Shaping a minibinder against a Bacillus HEPN domain protein

A tryptophan projects from a helix in the middle of this binding site, with nonpolar, polar and charged side chains around it. It belongs to the target, a HEPN domain-containing protein from the Bacillus cereus group. Nothing here is measured in a lab: every structure is computed, and every effect is called from a model's assessment of the interface.

Target sequence: MSAYIEIDLITRPYNHLWNDALHARDLARKTTDEWMSGTYVRWSIVTACMALESYSCDALSVNELGRGSYRNCIDAILQKKGFSPINWNSGIWKDVLDHRKIRNYYTHSNDLQEKLWPDMVEADKAIDCFRAAIKDLYRIAGKQYPDFLDRISGSNVK

Starting binder, 89 residues: MSKTLEELAREIIEDGVPDPLKVNAQLMALSYQVDDPASKRVLHAGINYMVAAFFPGRDDDDPGAEERVAEAREAFDEAFDAYLEARAS

Backbone model:
């Protein structure tokens, strides 16, 4: 049982990143120290953003997204490959952009002190949003998404 | 065996970070072991520095990244100095 999970994590870097995001969120739930909980939430959102980008590369069959914003890189790849465009102004994909902006605010120590101690719910929302968005990219590309994306909890696999 | 928080922090400060994902995994593993305020401050500052220096956002998603790297590094160095002082007492 755990051997299959370990093999997937070793051979697929996007599953490793996804596992890190889930694991950090799980740690945020378990800790009673509000400062450390906030640290875990921020790390969860950061690694979820990295996982989003890594899964995007796999879904769209590219080695990298390229330079520039996530939105512009995705749009360029979708257009080049003749895939259906994304609506960034509503729904899941607007939420993707909102969660990515929250990542930036959490890493800026000087401007938004209240955002330095984010609520655990924000990590949950980002994870749920990115899972749905990644699945949508696989659907657009006509590919099956990796089963690991459906995991709810992280694994402590090294 | 497993690196201590002190060993890992010294590697980050002195040797550079050739494998940032591995270093972050090591920091996460240490999070199960720390219980004291000085260690928690080093861990927090270390994760913040790693995020700023090695896991930046894209240009339009993360403005001011270079200034944040310098600030985060200074905070990490300060936390580690305080950690070493606490252990010496």
């Amino acid at each position: 049982m755990s051997a299959y999970i370990e093999i997937d994590l070793i051979t697929r870097p996007y599953n490793h990143l996804w596992n890190d995001a889930l694991h950090a969120r799980d740690l945020a739930r378990k800790t009673t120290d509000e400062w450390m909980s906030g640290t875990y939430v921020r790390w969860s959102i950061v690694t979820a953003c990295m996982a989003l980008e890594s899964y995007s590369c796999d879904a769209l069959s590219v080695n990298e997204l390229g330079r520039g914003s996530y939105r512009n890189c995705i749009d360029a790849i979708l257009q080049k490959k003749g895939f259906s465009p994304i609506n960034w102004n509503s729904g899941i994909w607007k939420d993707v952009l909102d969660h990515r902006k929250i990542r930036n605010y959490y890493t800026h120590s000087n401007d938004l002190q209240e955002k330095l101690w984010p609520d655990m719910v924000e990590a949950d929302k980002a994870i749920d949003c990115f899972r749905a968005a990644i699945k949508d990219l696989y659907r657009i590309a006509g590919k099956q998404y990796p089963d690991f994306l459906d995991r709810i909890s992280g694994s402590n696999v090294k | 065996m497993s690196k201590t928080l002190e060993e890992l922090a010294r590697e980050i400060i002195e040797d550079g970070v050739p494998d940032p994902l591995k270093v972050n995994a090591q920091l996460m593993a240490l999070s199960y072991q720390v219980d004291d305020p000085a260690s928690k401050r080093v861990l927090h500052a270390g994760i913040n520095y790693m995020v700023a220096a090695f896991f930046p956002g894209r240009d339009d998603d993360d403005p001011g990244a270079e200034e944040r790297v310098a600030e985060a590094r200074e905070a990490f160095d300060e936390a580690f100095d305080a950690y070493l002082e606490a252990r010496a007492s």

That tryptophan is the target's Trp43. The binder faces the site with its second and third helices, the following loop and part of its fourth helix. All mutations are in the binder, and each mutant is compared with the incumbent, the best design so far.

What happens when the starting design takes L43I and N48H in the third helix and R58F in the loop? The mutant is expected to be a weaker binder, and the model cannot place it with confidence. Binder Leu43 had rested on target Met36, while Asn48 only grazed target Arg42. Binder Arg58 had formed a salt bridge with target Glu53 and hydrogen bonds to the backbone of Gly66 and Gly68. Phenylalanine can do neither, a plausible cause, though not an isolated one.

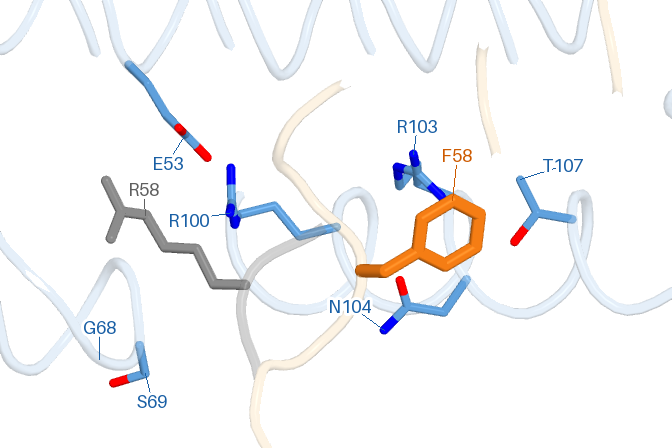
R58F laid onto the earlier pose near target Glu53, Gly68 and Arg100, with the old side chain gray, the new one orange and target residues blue. Throughout, dashed lines are the polar contacts of just the one model drawn; the text goes by what most predictions agree on, which may be fewer bonds.

How do N24Y and S31A in the second helix fare together with H44D in the third? They are predicted to boost binding greatly, and this mutant becomes the incumbent. The pose shifts. Where binder Asn24 lay against target Trp43, the longer Tyr24 reaches Leu17 and Met50 and hydrogen-bonds to Thr47. Binder residue 31 trades a hydrogen bond with target Tyr40 for nonpolar contact with Trp43. Binder His44 had touched target Trp35 and Thr39, whereas Asp44 pairs its negative charge with Arg42 and hydrogen-bonds to Trp43. The credit belongs to the set.

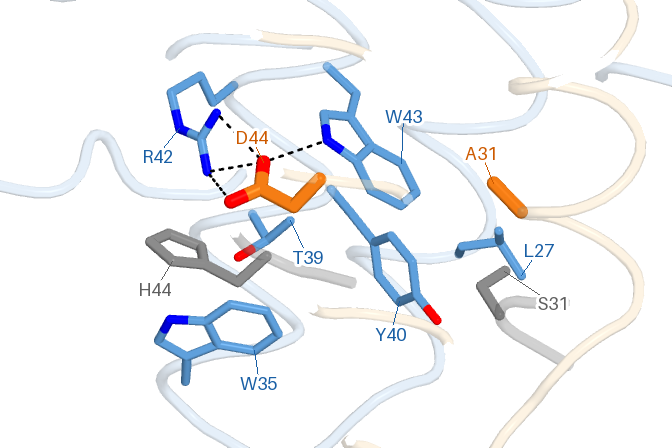
H44D and S31A with target Trp35, Thr39, Tyr40, Arg42 and Trp43.

What about D44Y and N48D in the third helix, with P56E in the loop? The result is a large predicted loss. The binder shifts, and none of the new side chains keeps a steady hold on the target. Binder Asp44's salt bridge and Asn48's hydrogen bond, both to target Arg42, disappear, which probably matters more than Pro56's faint contact with target Arg103.

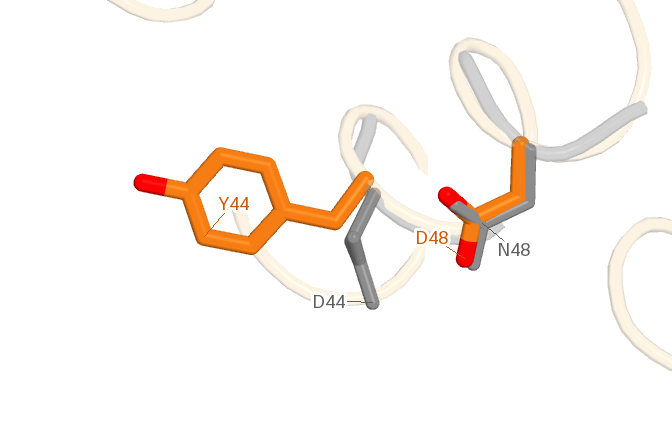
D44Y and N48D, with the old binder laid onto the new pose and no target residue close enough to draw.

What follows from M28A, I47W and R68Y, in the second, third and fourth helices respectively? By the model, this mutant is far less likely to bind. Binder residue 28 moves from target Asp20 to Trp43, Trp47 touches Arg42 and Val46 as well as isoleucine's old partner Trp43, and Tyr68 keeps arginine's contacts with Thr107 and His108. Meanwhile binder Leu21 loses target Leu9 and Leu17. Perhaps the bulky tryptophan disturbs the fit.

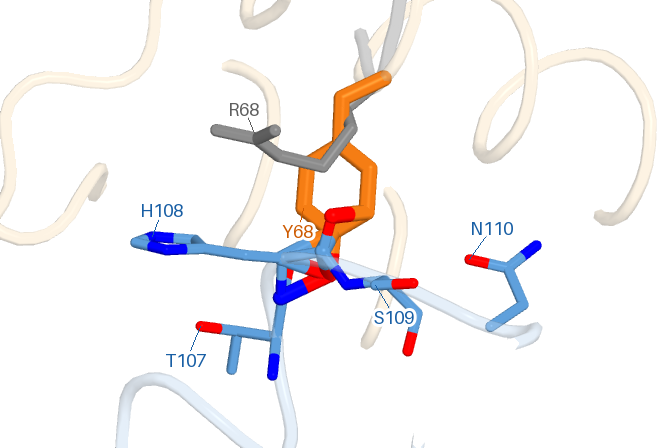
R68Y beside target Thr107, His108 and Asn110.

How does the incumbent respond to Y24W, L43K and F55H? They are predicted to diminish binding sharply, leaving no reliable pose. Tryptophan lacks the hydroxyl that binder Tyr24 can offer target Thr47, and histidine is a more polar partner than Phe55 for target Met50. Binder Leu43 had no steady target contact, though a charge there could unsettle its helix.

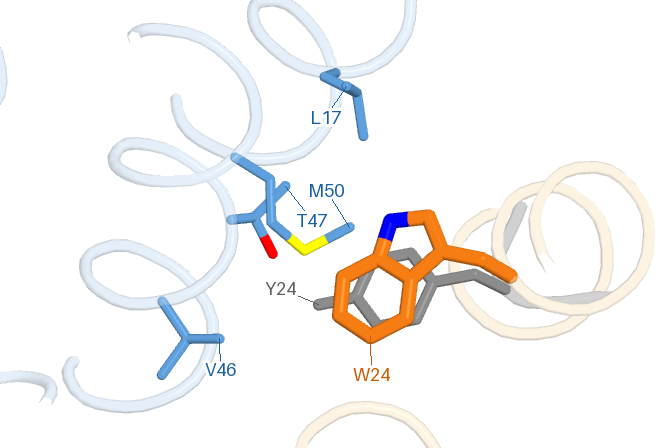
Y24W laid onto the earlier pose among target Leu17, Val46, Thr47 and Met50.

What does D59L do alone in the loop? It brings a large predicted loss, and the binder's placement becomes uncertain. Binder Asp59 only brushes target Ser69 and Asn104, so direct contacts do not explain this. The loop may need a polar or negative side chain here, near the target's arginines.

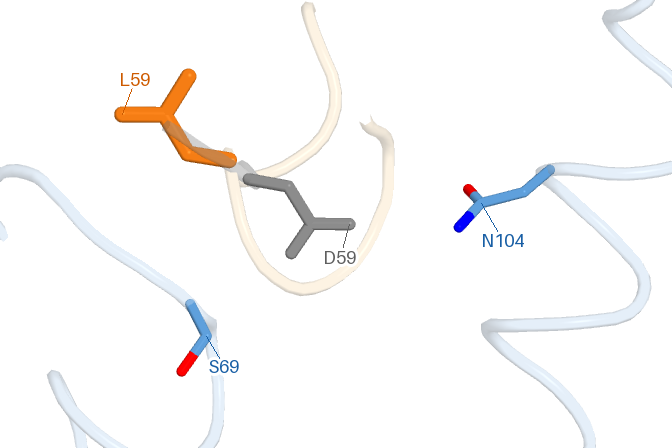
D59L beside target Ser69 and Asn104.

What comes of combining Y24L and A31V with the loop mutation D62H? This is expected to be a much weaker binder, again without a dependable pose. Leucine cannot reproduce binder Tyr24's hydrogen bond to target Thr47, valine adds bulk where Ala31 meets target Trp43, and histidine replaces Asp62 beside target His108. Any of these could contribute.

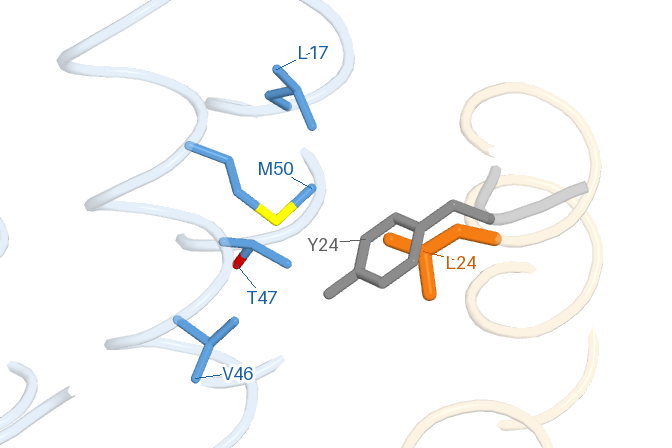
Y24L with target Leu17, Val46, Thr47 and Met50.

What is the effect of K40F alone, in the third helix? It is predicted to boost binding, and the mutant takes over as incumbent. Binder Lys40 had touched target Met36 and hydrogen-bonded to Tyr40. Phenylalanine gives up that bond but spreads across target Trp35, Met36, Thr39, Tyr40 and Trp43. This largely aromatic, nonpolar patch apparently suits a ring better than a flexible, charged chain.

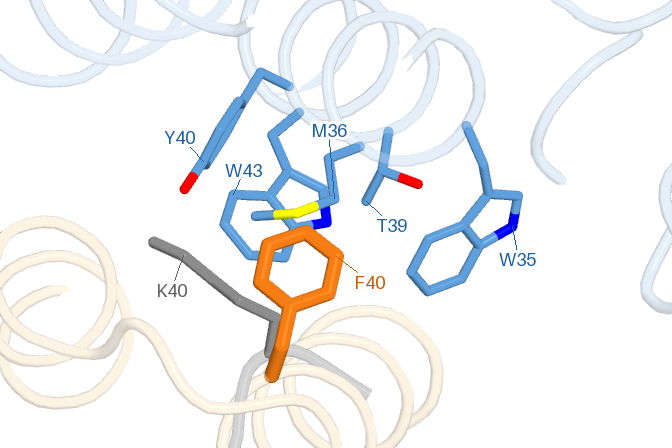
K40F among target Trp35, Met36, Thr39, Tyr40 and Trp43.

How does D59E compare? Predicted binding is about the same, so the incumbent stays. The longer glutamate reaches target Arg100 for a salt bridge, where aspartate merely skimmed Asn104. Set beside D59L, this suggests that keeping the acid matters more than adding that bridge.

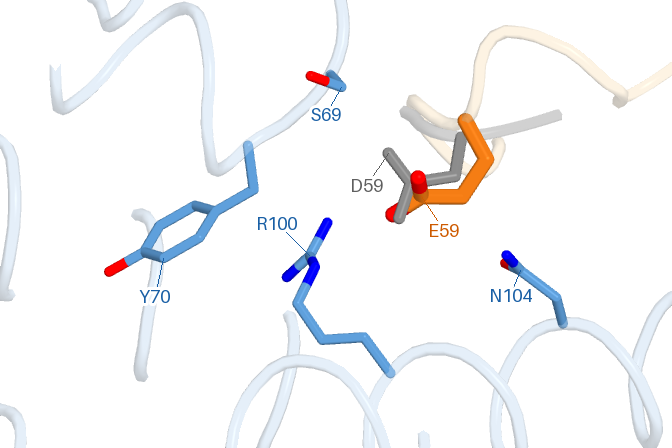
D59E near target Ser69, Tyr70, Arg100 and Asn104.

What happens with A25S in the second helix plus P56K and G57E in the loop? The model makes this mutant far less likely to bind. The old side chains touched the target only lightly, and the new ones do no more. Yet the pose shifts, and binder Phe55 and Arg58 lose hydrogen bonds to target Arg103 and Gly68, respectively. Proline and glycine have unusual backbone preferences, so replacing both may reshape the loop.

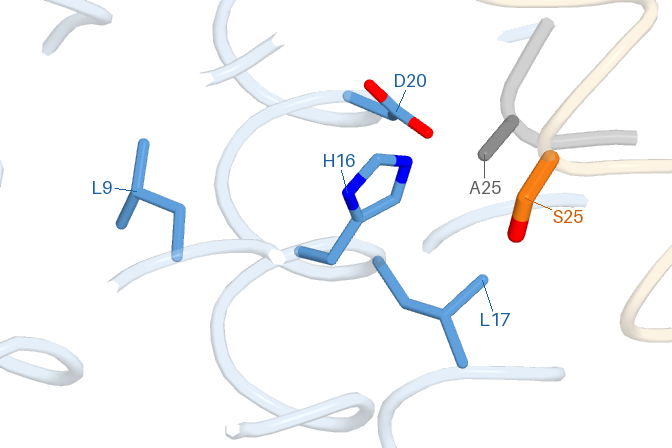
A25S near target Leu9, His16, Leu17 and Asp20.

What does R68I do in the fourth helix? It leaves predicted binding essentially unchanged and is not kept. Binder Arg68 lies against target His108, while isoleucine hardly reaches it or Thr107. That contact seems to contribute little.

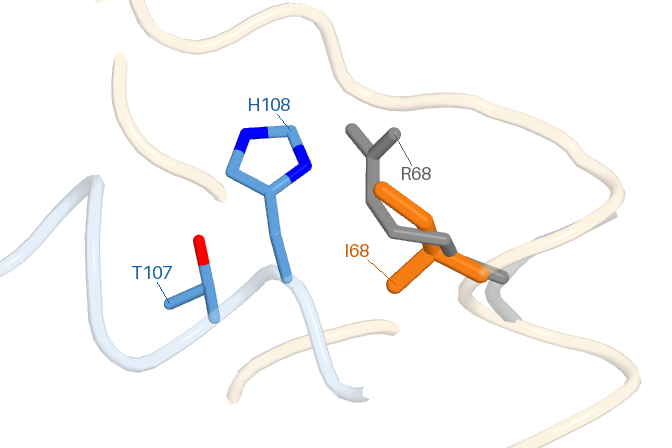
R68I beside target Thr107 and His108.

How do L21I, F40L and R68D fare together? The outcome is a predicted loss. Binder residue 21 keeps target Leu9 but loses Leu17, the smaller Leu40 no longer covers target Thr39 or Trp43, and Asp68 lets go of His108. Since R68I shows that contact to be dispensable, thinner nonpolar packing is a reasonable suspect, although the new negative charge could also cost something.

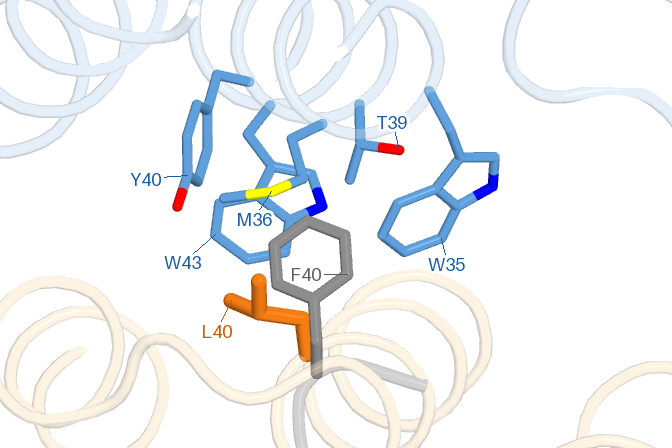
F40L among target Trp35, Met36, Thr39, Tyr40 and Trp43.

What about A25S with D44E and P56T? This mutant is expected to be a far weaker binder. Glu44 keeps the salt bridge to target Arg42 but hydrogen-bonds to Thr39 instead of Trp43, and neither Ser25 nor Thr56 holds the target steadily. The pose shifts, and binder Phe40 loses target Tyr40. The acid's length may matter, but so may Pro56, since every mutant replacing it shifts and suffers a large predicted loss.

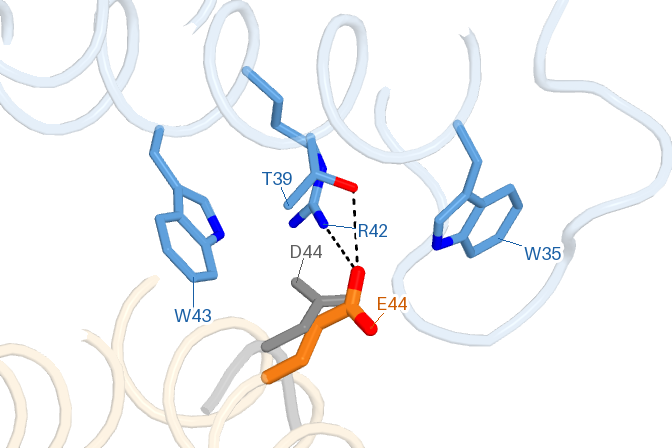
D44E with target Trp35, Thr39, Arg42 and Trp43.

What results from D44S and V51M in the third helix and E71K in the fourth? They are predicted to diminish binding. Binder Ser44 still touches target Trp43 but loses the hydrogen bond to it and the salt bridge to Arg42, while Lys71 drops glutamate's hydrogen bond to target Asn110. Binder Met51 adds Trp43 to valine's contact with target Val46, apparently too little to compensate.

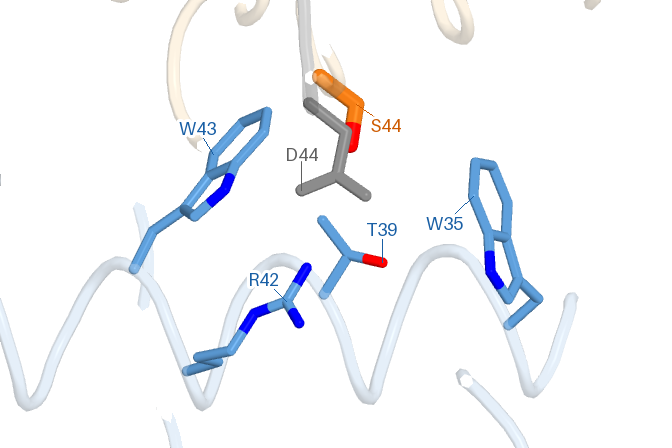
D44S with target Trp35, Thr39, Arg42 and Trp43.

What happens when A25S is joined by Y32P in the second helix and R58K in the loop? The result is a predicted gain and a new incumbent. Binder Ser25 hydrogen-bonds to target His16 and Asp20, which alanine only grazed. Pro32 gives up tyrosine's bond to Asp20 and its packing against target His23, perhaps making room for the serine. Lys58 loses the salt bridge to target Glu53 but makes a backbone hydrogen bond with it, keeps the bond to Gly66, and no longer brings its positive charge close to Arg100. Binder Leu21 also settles against target Pro13 and His16. A25S appears in two large predicted losses as well, so its value probably depends on context.

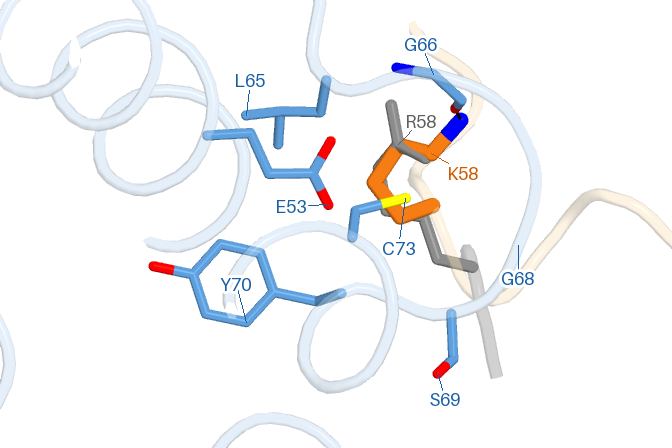
R58K among target Glu53, Leu65, Gly66, Ser69 and Tyr70.

How do the neighboring loop mutations G57E, K58R and D59E fare? Predicted binding holds about level, and the incumbent remains. Where glycine had little contact, binder Glu57 forms salt bridges with target Arg100 and Arg103, though it sits near the like-charged Glu53. Arg58 regains the hydrogen bond to target Gly68. However, Glu59 loses the bonds that Asp59 makes in this incumbent to target Tyr70, Arg100 and Asn104, and binder Asp60 releases Arg103 and His108. The exchanges seem to cancel.

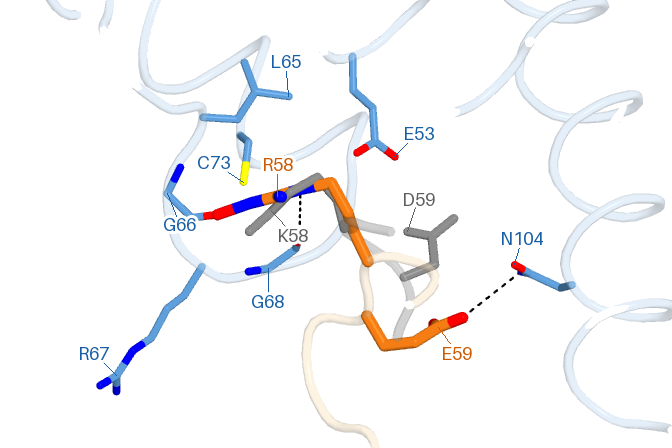
K58R and D59E near target Glu53, Leu65, Gly66, Gly68 and Asn104.

And if K58R and D59E come with L21S instead? By the model, the mutant is less likely to bind. Serine abandons binder Leu21's contacts with target Pro13, His16 and Leu17. Arg58 pairs with target Glu53 but again nears Arg100, while binder residues 59 and 60 lose their bonds. The missing leucine is a likely cause, though this mutant also lacks Glu57 to compensate in the loop.

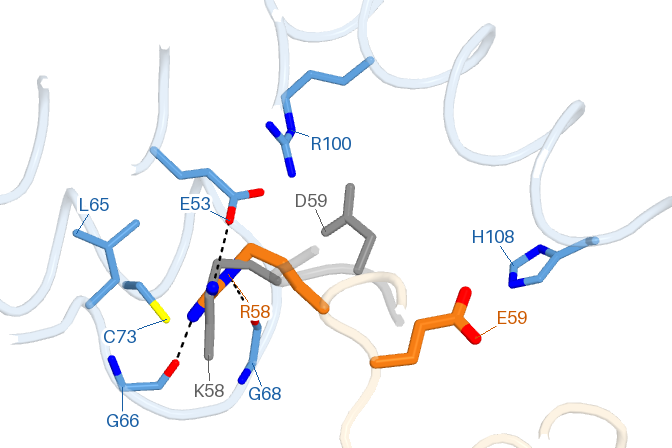
K58R and D59E near target Glu53, Gly66, Gly68, Arg100 and His108.

The best design overall carries N24Y, A25S, S31A, Y32P, K40F, H44D and R58K. It is expected to be a much stronger binder than the start, and its interface is modelled with confidence.

Final sequence: MSKTLEELAREIIEDGVPDPLKVYSQLMALAPQVDDPASFRVLDAGINYMVAAFFPGKDDDDPGAEERVAEAREAFDEAFDAYLEARAS

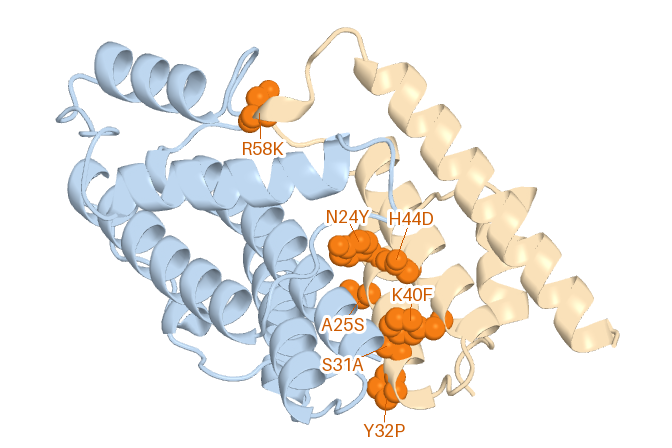
The whole final complex, with the target pale blue, the binder pale orange and side chains that differ from the start as orange spheres.

The predictions favor a nonpolar cover over the target's Trp43 and its neighbors, supplied by binder Met28, Ala31, Leu43 and Ile47. The clearest single preference is phenylalanine over lysine at binder position 40, against target Trp35, Met36 and Tyr40. Mostly from combined mutations, they also favor Leu21 against target Pro13 and Leu17, Tyr24 reaching Thr47 and Met50, and a short acid at binder position 44 to link Arg42 and Trp43. Ser25 suits target His16 and Asp20 when accompanied by Pro32 and Lys58.

In the loop, the predictions favor keeping Pro56, lysine or arginine at position 58 beside target Glu53, and acids at 59 and 60 facing target Arg100 and Arg103. Binder position 68 tolerates isoleucine. They disfavor leucine at 59 and, less certainly, losing the tyrosine at 24, shrinking the side chains at 21 or 40, adding bulk at 47, or replacing the aspartate at 44.